Mutating a nanobody against acetyl-CoA carboxylase

The target was acetyl-CoA carboxylase from Lactobacillaceae, possibly a single domain of it.

Target sequence: MIDEQAETKLILTRLAPLFTAQWHCQYRIDVINNPYGAAINFFLDIRRTHHRERSIPLHTVATQDLEVLERIVWGIRQETALTLNFVNFGHVRWPHSQRWIH

Starting nanobody, numbered sequentially like the target rather than by an antibody scheme: EVQLQASGGGLVQAGGSLRLSCAASGRTSGFIFAAWFRQAPGKEREFVTAITRSGGVSSYTDSVKGRFTISRDNAKNTVYLEMNSLKPEDTAVYYCATPVPDENQSNGGWLSPWYWGQGTQVTVSS

Modelled complex:
């Protein structure tokens, strides 16, 4: 059983201290559908001028259920307004909002 | 756009306390994840602390842990920084900031830049 609020809080807790160099940095959360592990991986990608891009693992959610994932993603957006990039989801819509996953 | 105004800075003796405020106006719907940064003379701006919309998650740079507390009052669109046990190395201009969403995907979904308020000077004398 997935506790969506707890998963959201874990992601946010890991994310918040990673904003330690803000002046020259760009950030994006990559949400990666792992077809082999039946899981969704969350990474913070950090891009800084004159430095190599970094990907820092935030959390792995042990489900591929889009209803569960939609609620977790909504929580992250409500708390931070951060941009998320969805990888390996195909051309499908969120079950509740009916917006395309992109 | 959102406009941010930091206030509450001043001159204080080492060991003293100050409380900074960051009030948001304009398009405050974008004032969600909020942070404090500081810039000492001759140094780059550095991260101090950040808070989520609900205040359920907050983070601090190591040098201020246990001494600084971030909080917010969403009814007033205001974020606070309570600074205790101040040290001369805390002397800086303090800025509040919020990330700019990439609403149109014009930057490939990458967040940058931050909206910044005017800074407020904090000076800690020894």
């Amino acid at each position: 059983m997935i506790d969506e609020q707890a998963e959201t809080k874990l992601i946010l807790t890991r994310l918040a201290p990673l904003f330690t160099a803000q002046w020259h940095c760009q950030y994006r959360i990559d949400v990666i559908n792992n077809p082999y592990g039946a899981a969704i991986n969350f990474f913070l990608d950090i891009r800084r001028t004159h430095h190599r891009e970094r990907s820092i693992p935030l959390h792995t959610v042990a489900t591929q259920d889009l209803e569960v994932l939609e609620r977790i993603v909504w929580g992250i957006r409500q708390e931070t307004a951060l941009t998320l990039n969805f990888v390996n989801f195909g051309h499908v819509r969120w079950p509740h909002s009916q917006r395309w996953i992109h | 756009e959102v406009q941010l105004q930091a206030s509450g800075g001043g001159l204080v003796q080492a060991g003293g306390s100050l409380r900074l405020s960051c009030a948001a106006s304009g398009r405050t719907s974008g004032f969600i994840f909020a942070a404090w940064f500081r810039q000492a003379p001759g140094k780059e701006r550095e991260f101090v602390t950040a808070i989520t919309r609900s205040g359920g998650v907050s983070s601090y740079t190591d040098s201020v842990k246990g001494r600084f507390t971030i909080s917010r009052d969403n009814a007033k669109n205001t974020v606070y920084l309570e600074m205790n046990s101040l040290k001369p190395e805390d002397t800086a201009v303090y800025y509040c900031a919020t990330p700019v969403p990439d609403e149109n995907q014009s930057n490939g979904g990458w967040l940058s830049p931050w909206y910044w308020g005017q800074g407020t000077q904090v000076t800690v004398s020894s």

Every structure and outcome here was computed, so statements about binding are predictions that no experiment has checked.

1. The first mutant combined F33Y in CDR1 with S112N in CDR3. F33 had rested against the target's F19 and T80, while S112 only grazed its Q26. The pair ranked worse than the starting design. Y33 kept both neighbors and added a hydrogen bond to the backbone of F19, and N112 stayed at the margin. The contacts did not explain the loss, and neither mutation could be blamed alone.

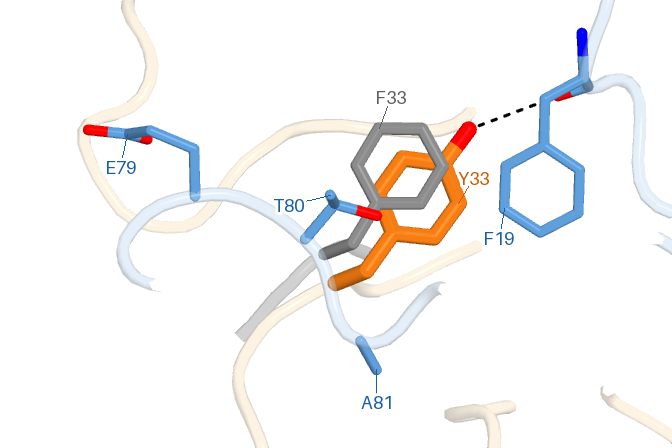
F33Y beside the target's F19, E79, T80 and A81, with the old side chain gray, the new one orange and target residues blue. The close-ups each come from a single predicted structure, whose polar contacts are dashed; some don't hold up in repeat predictions, and the text doesn't count them.

2. D102L and L111I both fell in CDR3. D102 had brushed the target's T83, while L111 lay against its Y27 and L82 and made a backbone hydrogen bond with Y27. The changes were predicted to be harmless, but were not kept. L102 found no lasting partner, and I111 retained just the backbone bond. The binder's P99 now reached L82, perhaps making up for the lost packing.

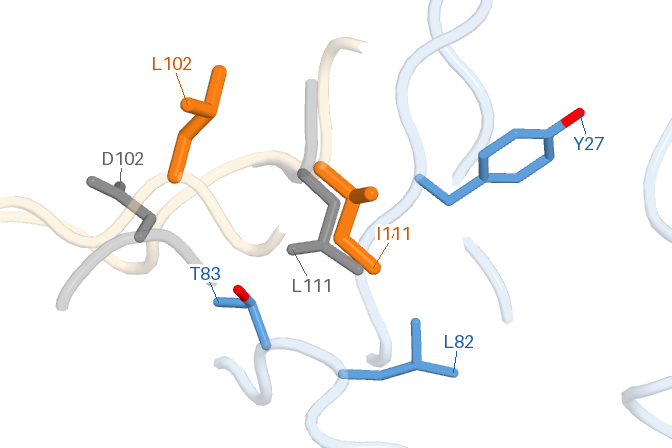
L111I and D102L with the target's Y27, L82 and T83.

3. N107T changed a CDR3 residue that had no consistent contact with the target. The ranking stayed about level, and the starting design remained in place. T107 only skimmed the target's N85, so exchanging one small polar side chain for another probably mattered little here.

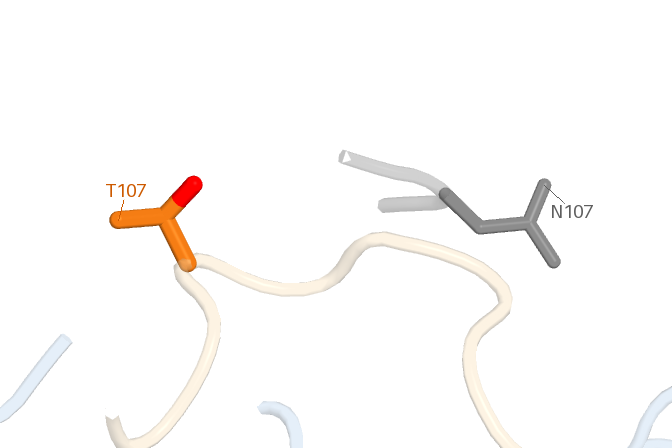
N107T, with the old binder overlaid on the new pose and no target residue near enough to show.

4. S58T added a methyl group to a CDR2 residue that also lacked a regular partner on the target. The modelled interaction got stronger, and this mutant became the best design so far. T58 made no steady contact either, although the binder's P99 settled against the target's L82. The effect was presumably indirect: threonine favors extended backbones and may have steadied this stretch of the nanobody.

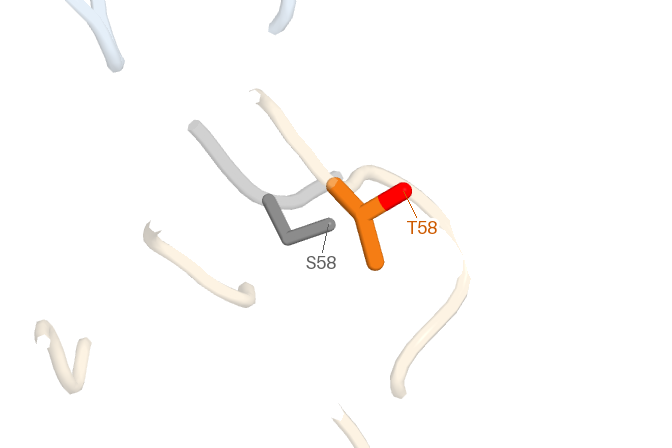
S58T, with no target residue close enough to be drawn.

5. With T58 in place, F33L was paired with G109A in CDR3. F33 had been touching the target's A16, F19 and T80, and G109 lay at the edge of its Y27, R28 and T83. There was neither a predicted gain nor a loss, and the pair was set aside. L33 still covered F19 and T80, A109 remained peripheral, and the binder's N107 bonded to the backbone of the target's F86. In this combination, a smaller hydrophobic side chain seemed adequate at position 33.

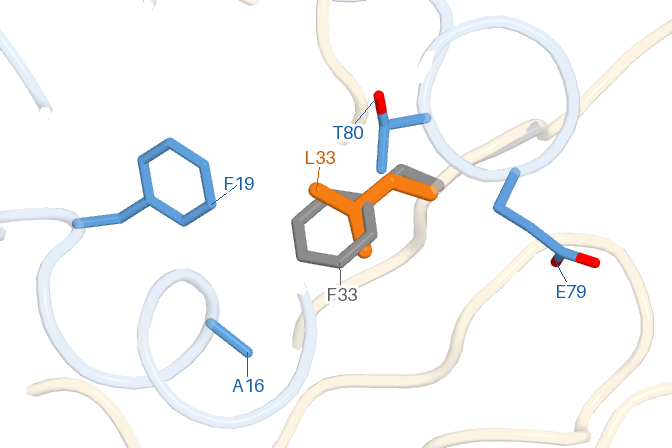
F33L among the target's A16, F19, E79 and T80.

6. L111W enlarged a CDR3 residue that had packed against the target's L82 and shared a backbone hydrogen bond with its Y27. The result was a predicted gain, making this the best design so far. W111 spread across the target's Q26, Y27, R28, D45, I46, R47 and E53, the site that the binder's W110 had occupied in the starting design. W110 gave up Q26 and Y27, and the binder's S112 took over the backbone bond to Y27. The loop had apparently slipped along by one residue. The broad indole ring likely suited this site because it could lie against both aromatic and long, charged side chains.

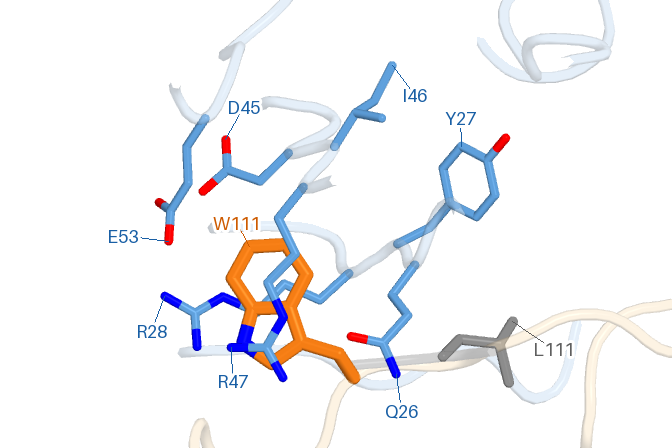
L111W against the target's Q26, Y27, R28, D45, I46, R47 and E53.

7. Next, on the design carrying T58 and W111, came N107S. By now N107 leaned on the target's C-terminal H102. The mutation was predicted to be harmless and was not adopted. S107 kept that contact, though the binder's Q105 stopped packing against the target's R99. As with threonine earlier, the asparagine's amide appeared dispensable.

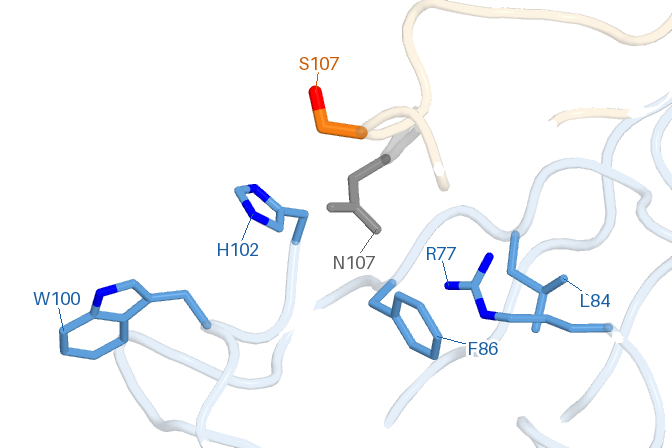
N107S near the target's R77, L84, F86, W100 and H102.

8. I32Q put a polar side chain into CDR1, where isoleucine had sat against the target's T80 and A81. The modelled interaction got weaker. Q32 held on to T80 but lost A81, and in CDR3 the hydrogen bonds from D102 to the target's T83 and from Q105 to its R99 disappeared. A compact hydrophobic residue probably matched the methyl groups of T80 and A81 better than a flexible amide.

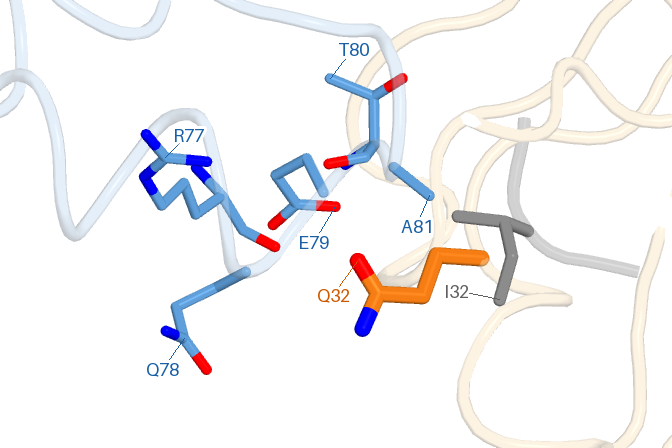
I32Q beside the target's stretch from R77 to A81.

9. A50P in CDR2 came together with Q105E in CDR3. A50 had been only just in reach of the target's A16, whereas Q105 packed against and hydrogen-bonded to its R77 and R99. This mutant ranked worse. P50 pressed more closely on A16, but E105 formed no lasting contact, despite a charge that might have attracted the arginines. The binder's D102 also lost its bonds to the target's A81 and T83. Proline may have strained the strand, or glutamate may have unsettled the loop; the mutant could not separate the two.

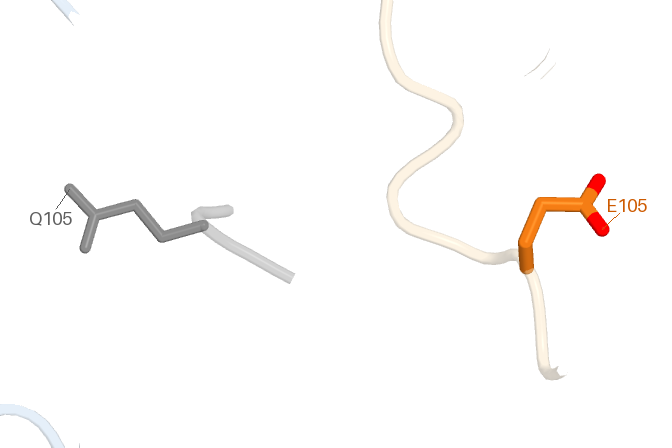
Q105E, with the old binder overlaid on the new pose and no target residue within drawing range.

10. D102H replaced a CDR3 aspartate that made a backbone hydrogen bond with the target's A81 and both packed against and bonded to its T83. The prediction hardly moved, so the aspartate stayed. The histidine bonded to T83 through its backbone, while the binder's I32, R53 and P101 gained packing on the target's E79, Q78 and A81, respectively. Those gains may have offset the losses, which included Q105's hold on the target's arginines.

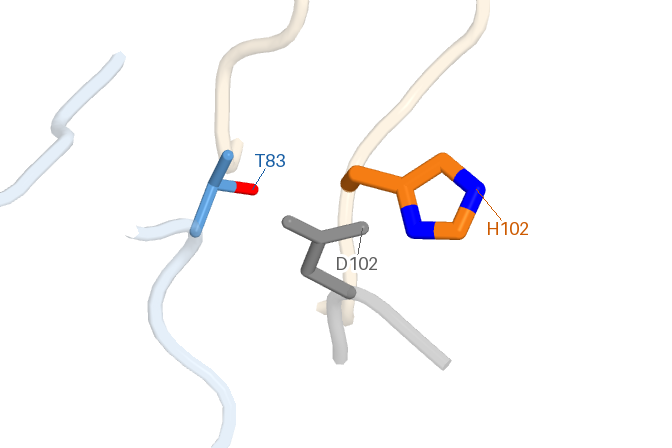
D102H next to the target's T83, with the old binder overlaid on the new pose.

11. W114I removed a large CDR3 ring that had lain against the target's F19 and Y27. It ranked about the same as the best design so far and was left behind. I114 reached both aromatic residues, suggesting that a smaller hydrophobic group could do the job. Q105 again let go of the target's R77 and R99 without an evident net cost.

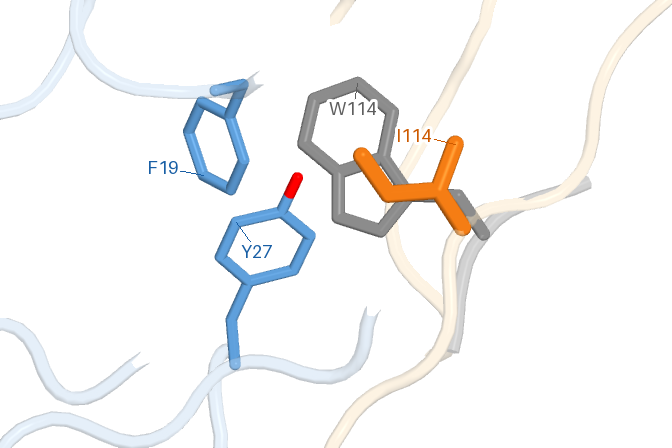
W114I with the target's F19 and Y27.

12. W114L tried leucine in place of the same tryptophan, against the target's F19 and Y27. It too was predicted to be harmless, and W114 was retained. L114 touched only F19, while the binder's A50 closed in on the target's A16 and Q105 again lost its arginine contacts. All three residues tried at position 114 covered F19, so that was plausibly its main task.

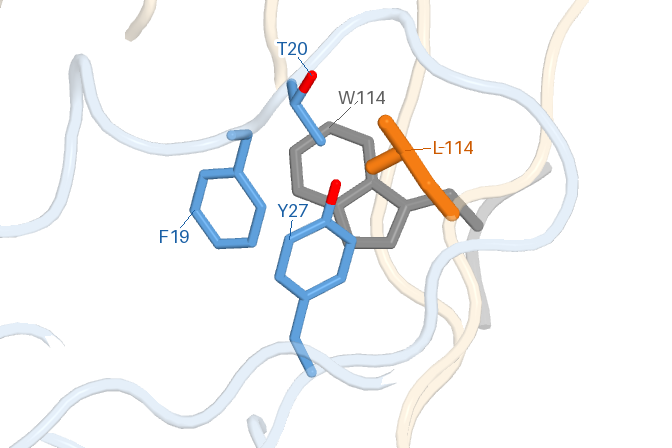
W114L near the target's F19, T20 and Y27.

13. G56S in CDR2 was combined with P101T in CDR3. The old residues had made only glancing contact, G56 with the target's K9 and P101 with its A81. Together the mutations were expected to hurt. S56 remained on the fringe of the target's K9 and E79, and T101 packed against A81, but the binder's D102 and Q105 lost their hydrogen bonds to the target's T83 and R99. Glycine and proline both shape loops, so either replacement could have disturbed the backbone.

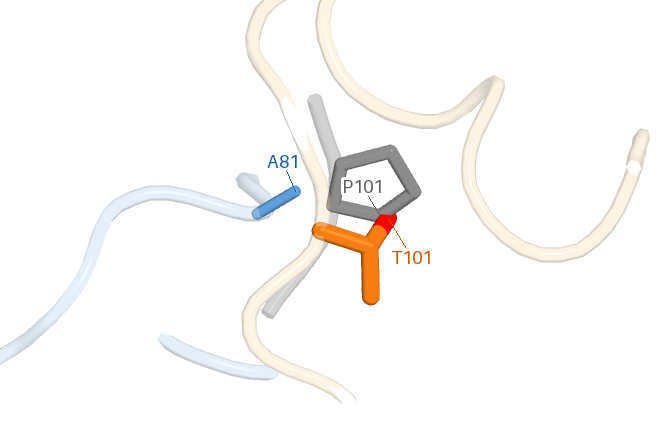
P101T beside the target's A81.

14. Q105S, on its own, shortened the CDR3 side chain that had packed against and bonded to the target's R77 and R99. The outcome was a predicted loss. S105 had no stable contact, and the binder's D102 lost its packing and hydrogen bond with the target's T83. Since other mutants had shed the arginine contacts without penalty, a wider disturbance of the loop seemed likelier than short reach alone.

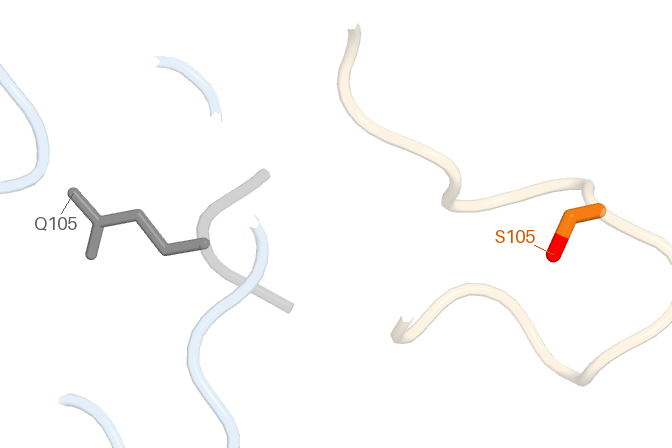
Q105S, with the old binder overlaid on the new pose and no target residue close enough to appear.

15. S59N lengthened a CDR2 residue that had lightly touched the target's A16 and P17. It was predicted to be harmful. N59 packed against P17 and gained a hydrogen bond to the backbone of the target's T13, but the framework residue F37 came away from the target's T20. The larger side chain may have nudged the surfaces apart, costing more than the new bond returned.

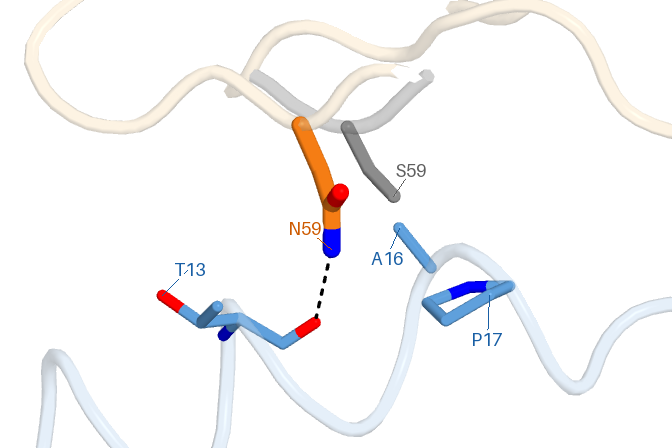
S59N with the target's T13, A16 and P17.

16. V57A trimmed a CDR2 valine that had nestled against K9, L12 and T13 on a helix of the target. The modelled interaction weakened. A57 scarcely reached L12 and T13 and no longer met K9. Alanine was most likely too small to cover this patch of hydrophobic side-chain atoms.

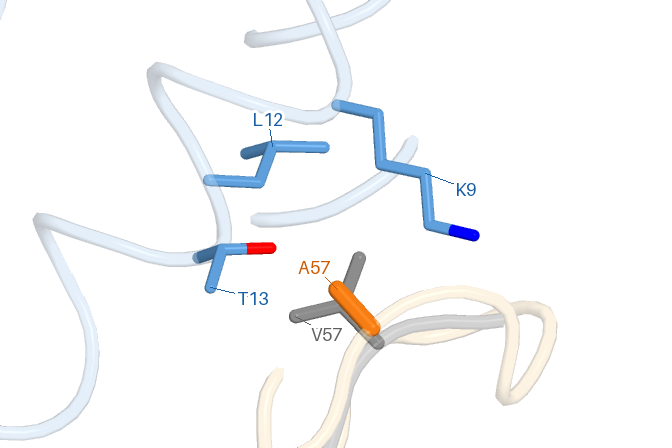
V57A facing the target's K9, L12 and T13.

17. Q105S returned, this time with W110G, also in CDR3. Q105 had engaged the target's R77 and R99, while W110 was making just a backbone hydrogen bond to its T83. This mutant ranked better and became the best design so far. S105 only brushed the target's R77 and H102, and G110 its R28 and T83, while the backbone bond to R28 passed from the binder's G108 to G109. Because Q105S alone had ranked worse, W110G appeared to make the difference, at least alongside serine. With W111 in its former site, W110 may have become surplus bulk, and glycine may have let the loop settle.

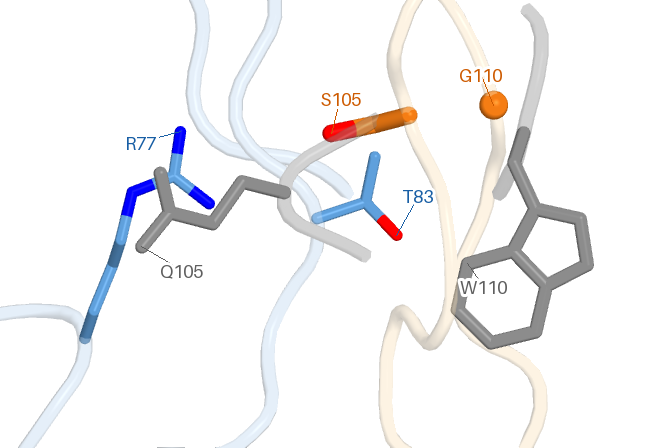
Q105S and W110G with the target's R77 and T83, the old binder overlaid on the new pose.

18. On that background, T52I changed a CDR2 threonine that both packed against and hydrogen-bonded to the target's E79. The mutation was expected to hurt and was dropped. I52 kept the packing but had no hydroxyl to offer the carboxylate, and the binder's G109 lost its bond to the target's R28. Putting a hydrophobic group beside that charge, in place of a bonding partner, probably accounted for the loss.

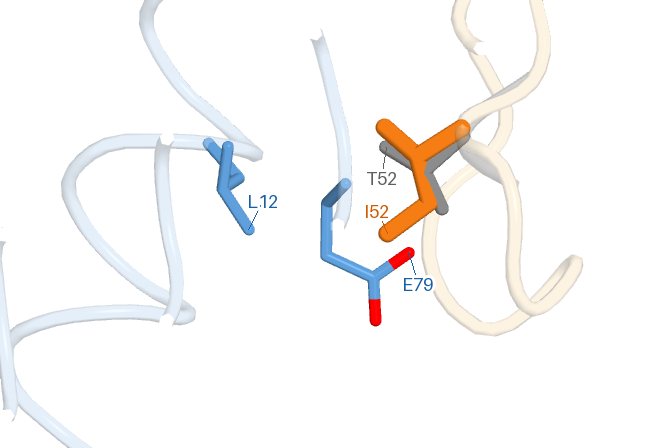
T52I near the target's L12 and E79.

The best design overall was mutant 17, carrying S58T, Q105S, W110G and L111W. It ranked far better than the start, and its interface was predicted with confidence.

Final sequence: EVQLQASGGGLVQAGGSLRLSCAASGRTSGFIFAAWFRQAPGKEREFVTAITRSGGVTSYTDSVKGRFTISRDNAKNTVYLEMNSLKPEDTAVYYCATPVPDENSSNGGGWSPWYWGQGTQVTVSS

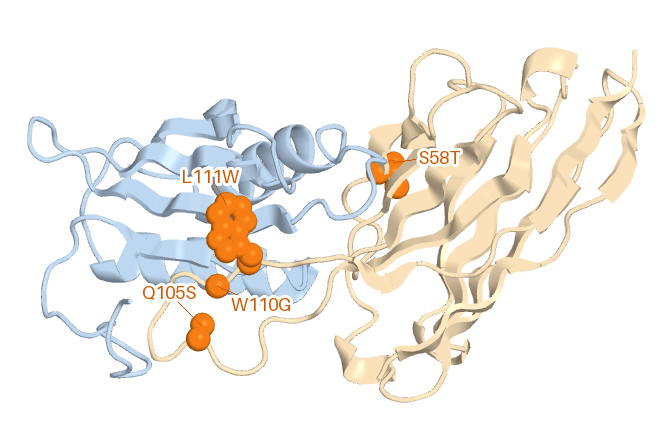
The whole final complex, with the target pale blue, the binder pale orange and the side chains that differ from the start as orange spheres.

For this target, the predictions favored a tryptophan at binder position 111, lying across the target's strand residues Q26 to R28 and D45 to R47. They also favored glycine just before it, in the company of S105, with G109 and S112 supplying backbone hydrogen bonds to the target's R28 and Y27. In CDR2, they favored polar partners for the target's E79, provided by the T52 hydroxyl, S54 and the R53 backbone, along with threonine at 58 despite its lack of direct contact.

Around these anchors, the models preferred hydrophobic cover: the binder's I32 on the target's T80 and A81, V57 on its K9, L12 and T13, and positions 33 and 114 on its F19. Aliphatic residues were tolerated at those last two positions, and 102 and 107 also accepted changes. The framework residues F37, R45, F47 and W116 covered the target's loop from P17 to W23, though they were never varied.

The predictions argued against a polar amide at 32, a smaller residue at 57, a longer one at 59 and losing the hydroxyl at 52, and they urged caution with mutations that add or remove proline. An extra hydrogen bond was no guarantee of a predicted gain, and a mutation disfavored alone could still belong to a favored pair.